# Reading substitutions in a minibinder for a MoaD/ThiS family protein

The target, a MoaD/ThiS family protein from Bacteroidota: MKIQIRTFGPLTDHLTDTELEYSGEPTIAALRRFLLEQYPAIKPVYFRMALGSRMADDGEEIMDGDEVSLMPPFSGG

The starting binder, 80 residues long: SSGRYTARDMRFMLKVLRNLVNDVMSGKKEMTLQDVADNDSRVAALEAYAGLLSKAENAEVKKLKKEYLAQKKKFLKKLQ

The binder's first helix lies against target Phe8, Met71 and the loop from Ser53 to Met55. Its second helix meets target Arg48, Met55 and Phe74. All structures and binding outcomes here are computed, with no experiment behind them.

Each heading names substitutions in the binder, made on the best design so far and judged against it.

## Asparagine in place of Tyr5, aspartate in place of Val16

Q: Tyr5, in a loop, touches target Gly9; first-helix Val16 touches target Ser53 and Met55. Is changing both favourable?

A: No, it is predicted to be very unfavourable. No reliable pose emerges. Burying a charge at position 16 may be costly, though either substitution could be responsible.

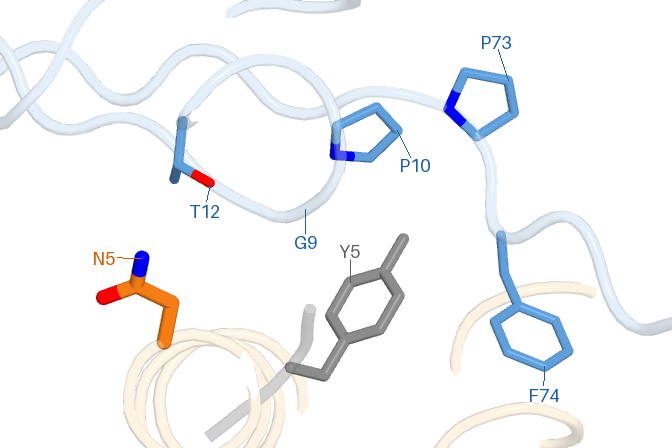
Asparagine (orange) in place of Tyr5 (gray), overlaid on the earlier pose near target Gly9 and Pro10 (blue). The close-ups each come from a single predicted structure, whose polar contacts are dashed; the text follows the consensus of the predictions, so the two can differ.

## Tryptophan in place of Asp38

Q: Second-helix Asp38 forms a salt bridge with target Arg48. Is this variant a weaker or stronger partner?

A: Weaker, the prediction suggests. Tryptophan reaches target Tyr46, Arg48, Met71, Pro72 and Pro73, but this packing apparently cannot replace the charge pair.

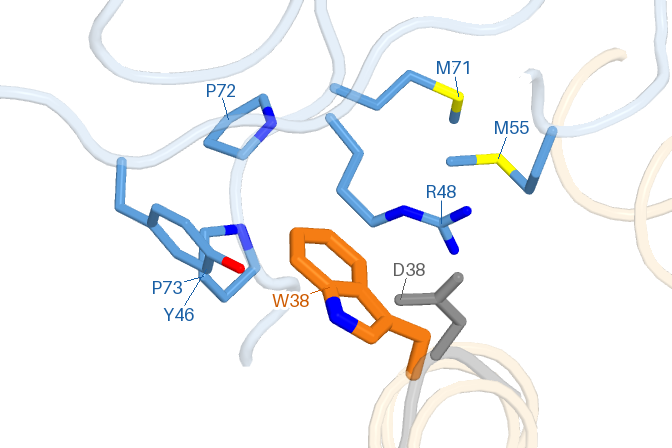
Tryptophan in place of Asp38, with target Tyr46, Arg48 and Met71.

## Alanine in place of Tyr49

Q: Second-helix Tyr49 rests against target Phe74. Is alanine likely to harm binding?

A: No, it is predicted to be neutral. Alanine makes no lasting contact, so the ring seems dispensable. With nothing gained, Tyr49 stays.

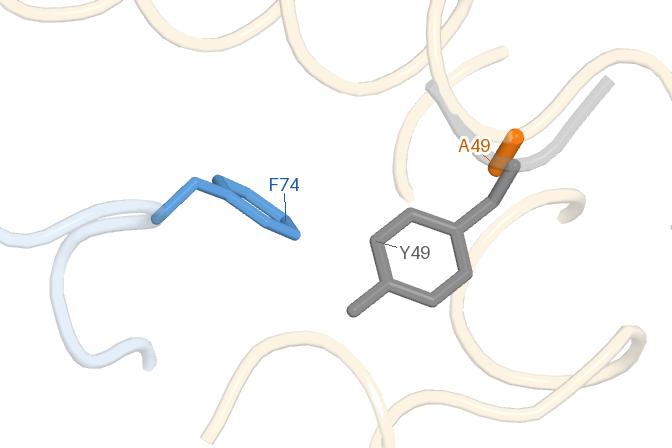
Alanine in place of Tyr49, with target Phe74.

## Glutamate in place of Ser41, isoleucine in place of Ala45

Q: In the second helix, Ser41 hydrogen-bonds to the backbone of target Phe74, a residue Ala45 also touches. Is this variant a gain or a loss?

A: A predicted loss. Both new residues touch Phe74, but the hydrogen bond disappears, perhaps through crowding.

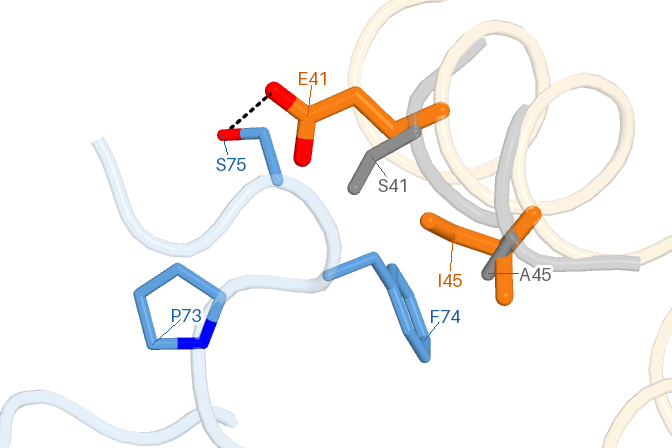
Glutamate and isoleucine in place of Ser41 and Ala45, with target Phe74.

## Lysine in place of Arg8, tyrosine in place of Phe12

Q: First-helix Arg8 bonds to the target's Thr7 backbone and pairs with its Asp17; Phe12 nestles among target Phe8, Ser53, Ser69 and Met71. Are these changes favourable?

A: No, they are modelled as unfavourable. Lysine keeps the salt bridge but loses the backbone bond and sits near positively charged target Arg6. Tyrosine adds hydrogen bonds to target Gly52 and Ser69, which may not repay burying its hydroxyl.

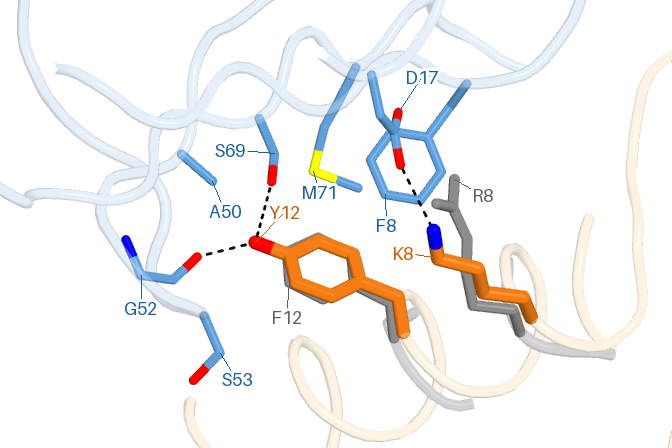
Lysine and tyrosine in place of Arg8 and Phe12, with target Phe8, Asp17 and Ser69.

## Alanine in place of Asp38, phenylalanine in place of Ser41

Q: Asp38 pairs with target Arg48, and Ser41 bonds to target Phe74. Is the variant weaker or stronger?

A: Much weaker, by prediction, with no dependable placement. Both polar groups are gone, and the new ring may not fit.

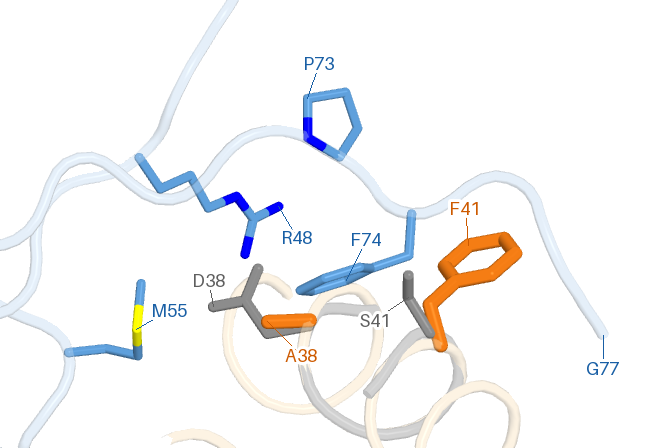
Alanine and phenylalanine in place of Asp38 and Ser41, with target Arg48 and Phe74.

## Glutamate in place of Ser41

Q: Ser41 bonds to the target's Phe74 backbone. Is glutamate alone likely to be harmful?

A: No, it is predicted to help, and is carried forward. Glutamate keeps that bond and lies against target Pro73 and Phe74, probably thanks to its longer reach. This points to Ile45 as the liability in the earlier pair.

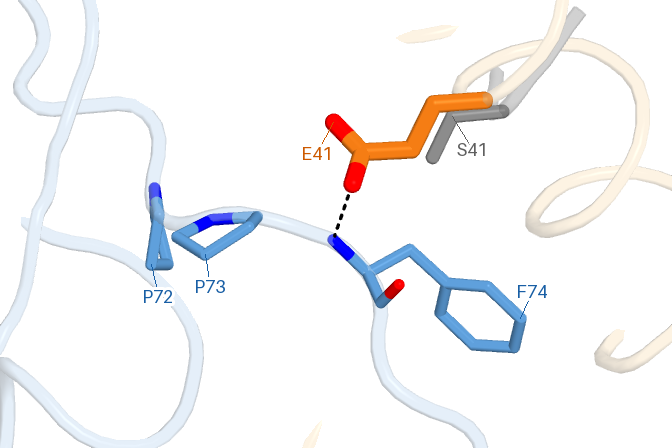
Glutamate in place of Ser41, with target Pro73 and Phe74.

## Tyrosine in place of Val16

Q: Val16 sits against target Ser53 and Met55. Would you call tyrosine a gain or a loss?

A: A large computed loss. The binder finds no convincing pose, suggesting too little room for an aromatic ring.

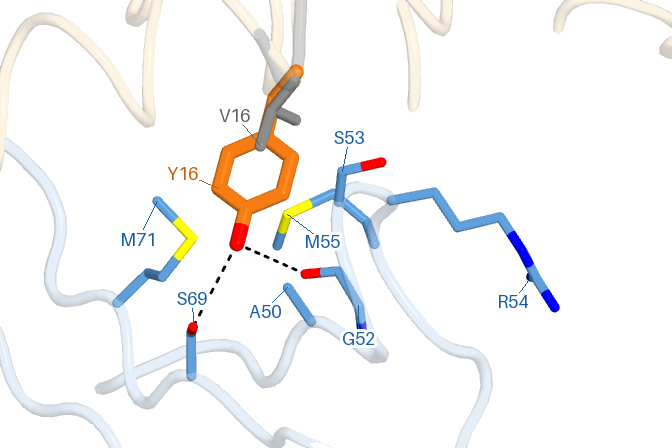
Tyrosine in place of Val16, with target Ser53, Met55 and Met71.

## Glutamate in place of Asp23

Q: First-helix Asp23 forms a salt bridge with target Arg54. Could you say whether a longer acid is favourable?

A: It is predicted to be highly unfavourable. The bridge vanishes, as do the hydrogen bonds from binder Asn19 to target Ser53. Since the charge is unchanged, geometry probably matters here.

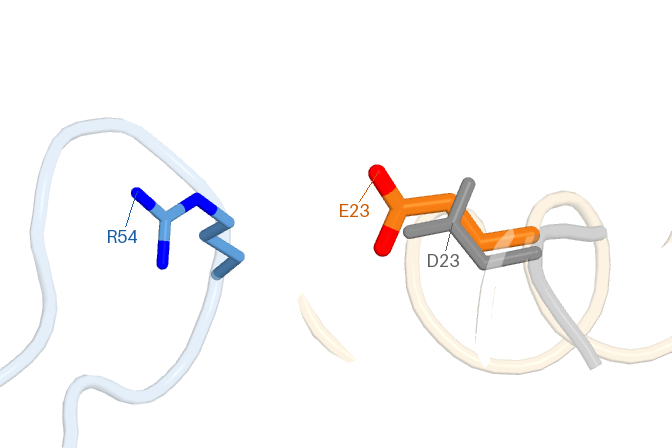
Glutamate in place of Asp23, with target Arg54.

## Alanine in place of Met13, glycine in place of Ala45

Q: First-helix Met13 grazes target Met71, and Ala45 touches target Phe74. Does trimming both make a weaker or stronger partner?

A: Stronger, as modelled, and both are kept. Ala13 now meets Phe74, which Gly45 only brushes and binder Glu41 no longer rests against. Binder Tyr5 gains contacts with target Pro10 and Pro73. Smaller residues may let Phe74 settle nearer the first helix.

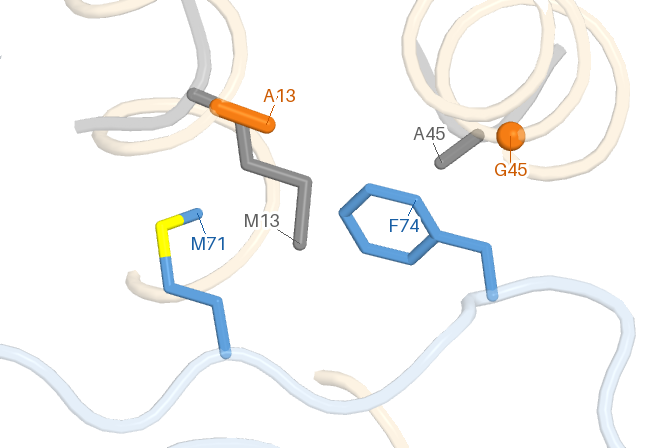
Alanine and glycine in place of Met13 and Ala45, with target Met71 and Phe74.

## Asparagine in place of Asp9, arginine in place of Phe12

Q: First-helix Asp9 touches target Phe8 and bonds to target Gly9; Phe12 covers the target's Phe8 and Met71 patch. Is this variant likely to be harmful?

A: Yes, severely so in the prediction, which yields no trustworthy pose. Arginine's charge probably suits this greasy patch poorly, though asparagine may contribute.

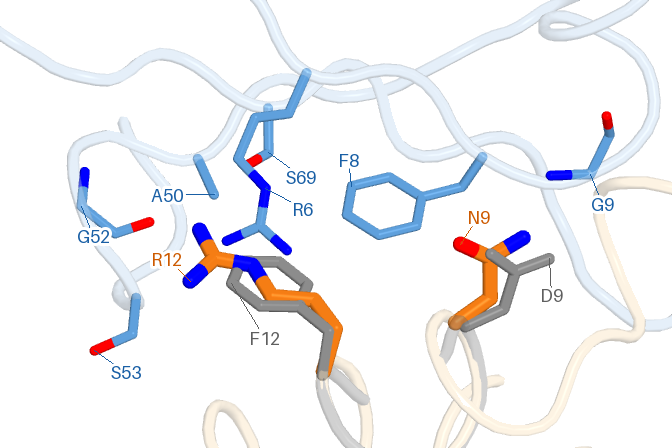
Asparagine and arginine in place of Asp9 and Phe12, overlaid on the earlier pose near target Phe8 and Gly9.

## Tryptophan in place of Asp38, leucine in place of Tyr49

Q: Asp38 pairs with target Arg48, while Tyr49 now only skims target Phe74. Gain or loss, in your view?

A: A modelled loss. Tryptophan leans on target Arg48 and Met55, and leucine hardly reaches Phe74. Binder Glu41 takes over the salt bridge, apparently without making up for Asp38.

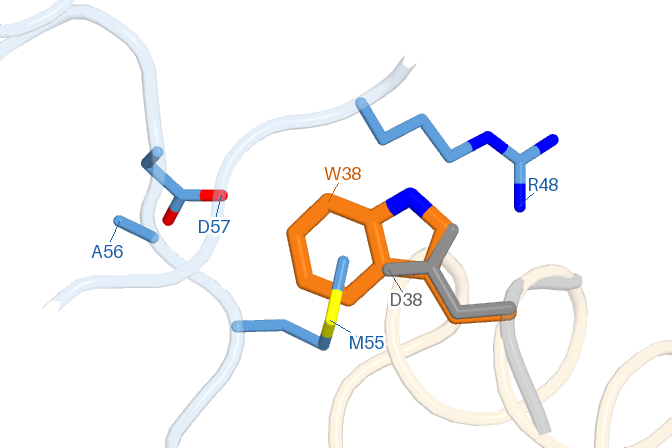
Tryptophan in place of Asp38, with target Arg48 and Met55.

## Aspartate in place of Glu41, lysine in place of Ala48

Q: Glu41 touches target Pro73; binder Ala48, in the second helix, has no steady partner. Is this pair favourable?

A: Yes, by prediction, and both are carried forward. Aspartate hydrogen-bonds to the backbones of target Phe74 and Ser75 and to the Ser75 side chain. Lysine makes no lasting contact, so the shorter acid is the likelier cause, though it is not tested alone.

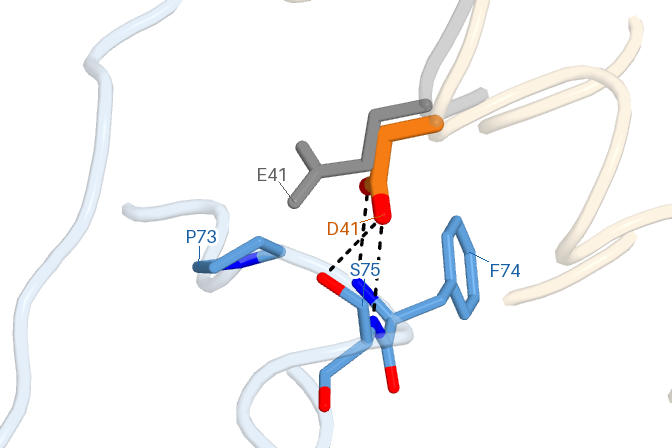
Aspartate in place of Glu41, with target Pro73, Phe74 and Ser75.

## Threonine in place of Phe12, glutamate in place of Asp41

Q: Phe12 contacts target Phe8, Ser53, Ser69 and Met71; Asp41 holds target Pro73 through Ser75. Is this variant weaker or stronger?

A: Far weaker, as computed. Threonine reaches only Phe8, and glutamate loses the Ser75 side-chain bond. Because glutamate is tolerated in earlier designs, the missing ring probably costs more.

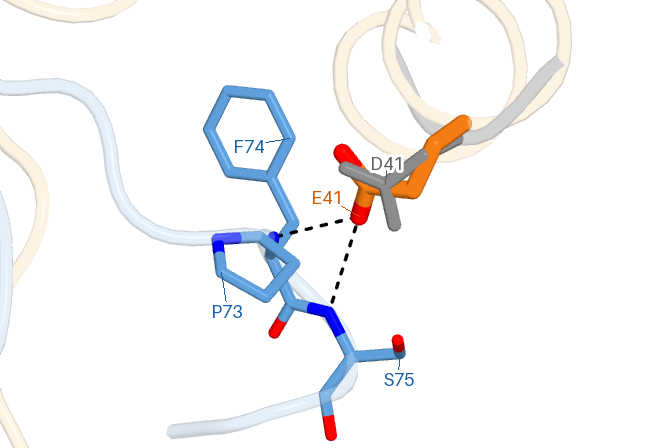
Glutamate in place of Asp41, with target Pro73, Phe74 and Ser75.

## Proline in place of Arg42

Q: Second-helix Arg42 lies against target Met55. Is proline likely to be harmful?

A: Yes, great harm is predicted. That contact goes, and neighbouring Asp41 loses its bond to target Phe74. Lacking a backbone amide hydrogen, proline probably distorts the helix.

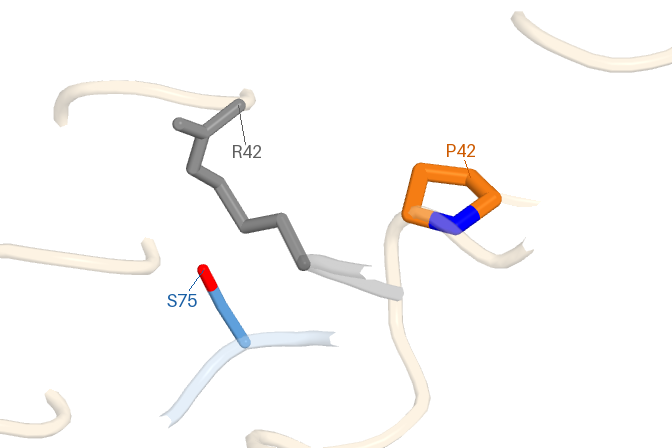
Proline in place of Arg42, with the old binder overlaid on the new pose near target Ser75.

## Proline in place of Val16

Q: Val16 touches target Ser53 and Met55. Would you expect a gain or a loss?

A: A large predicted loss. Proline keeps Met55, but both it and binder Phe12 lose Ser53, plausibly because the first helix bends.

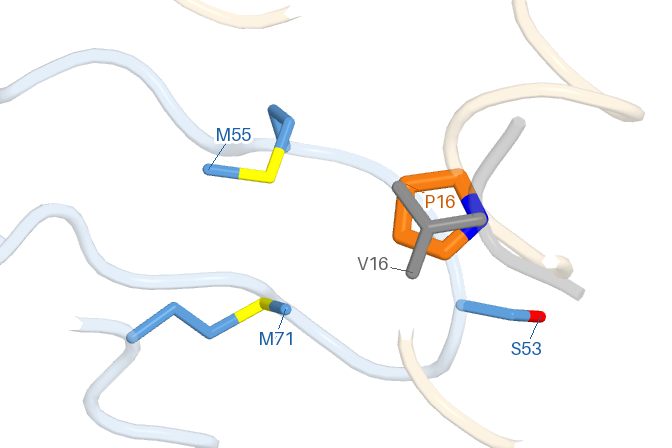
Proline in place of Val16, with target Ser53 and Met55.

## Methionine in place of Ala13

Q: Ala13 rests on target Phe74. Is restoring methionine favourable?

A: It is predicted to be neutral, so alanine stays. Methionine touches target Phe8, Met71 and Phe74, but binder Arg8 and Asp9 lose bonds to the target backbone, perhaps cancelling the benefit. This hints that Gly45 matters more in the earlier trimming.

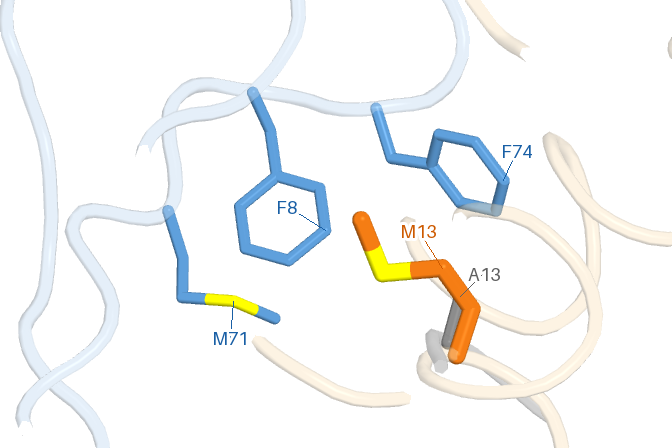
Methionine in place of Ala13, with target Phe8, Met71 and Phe74.

## What this target wants

The best design overall: SSGRYTARDMRFALKVLRNLVNDVMSGKKEMTLQDVADNDDRVAGLEKYAGLLSKAENAEVKKLKKEYLAQKKKFLKKLQ

It carries alanine in place of Met13, aspartate in place of Ser41, glycine in place of Ala45 and lysine in place of Ala48, and is predicted to bind far better than the start.

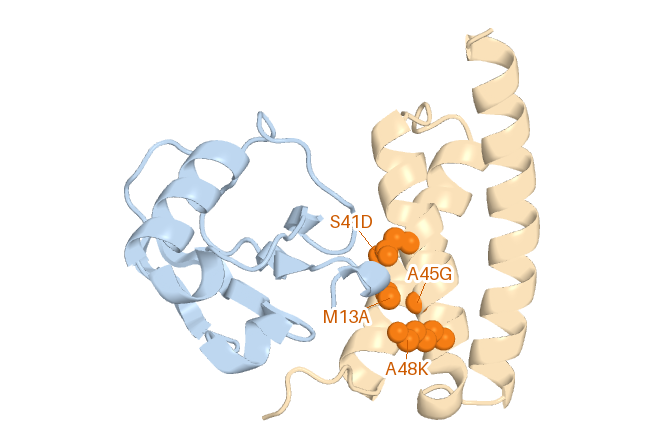
The final complex, with the target pale blue, the binder pale orange and side chains that differ from the start as orange spheres.

The predictions favour a closely fitted nonpolar centre: phenylalanine at binder position 12 against target Phe8 and Met71, and compact valine at 16 against target Ser53 and Met55. Around it they favour short acids, with aspartate at 23 for target Arg54, at 38 for target Arg48, and at 41 for target Phe74 and Ser75. Binder position 45 seems best kept small, while 13 and 49 tolerate different sizes.

They disfavour charge in the nonpolar centre, extra bulk at 16 or 45, a longer acid at 23, trading the Asp38 salt bridge for packing, and proline within either contacting helix.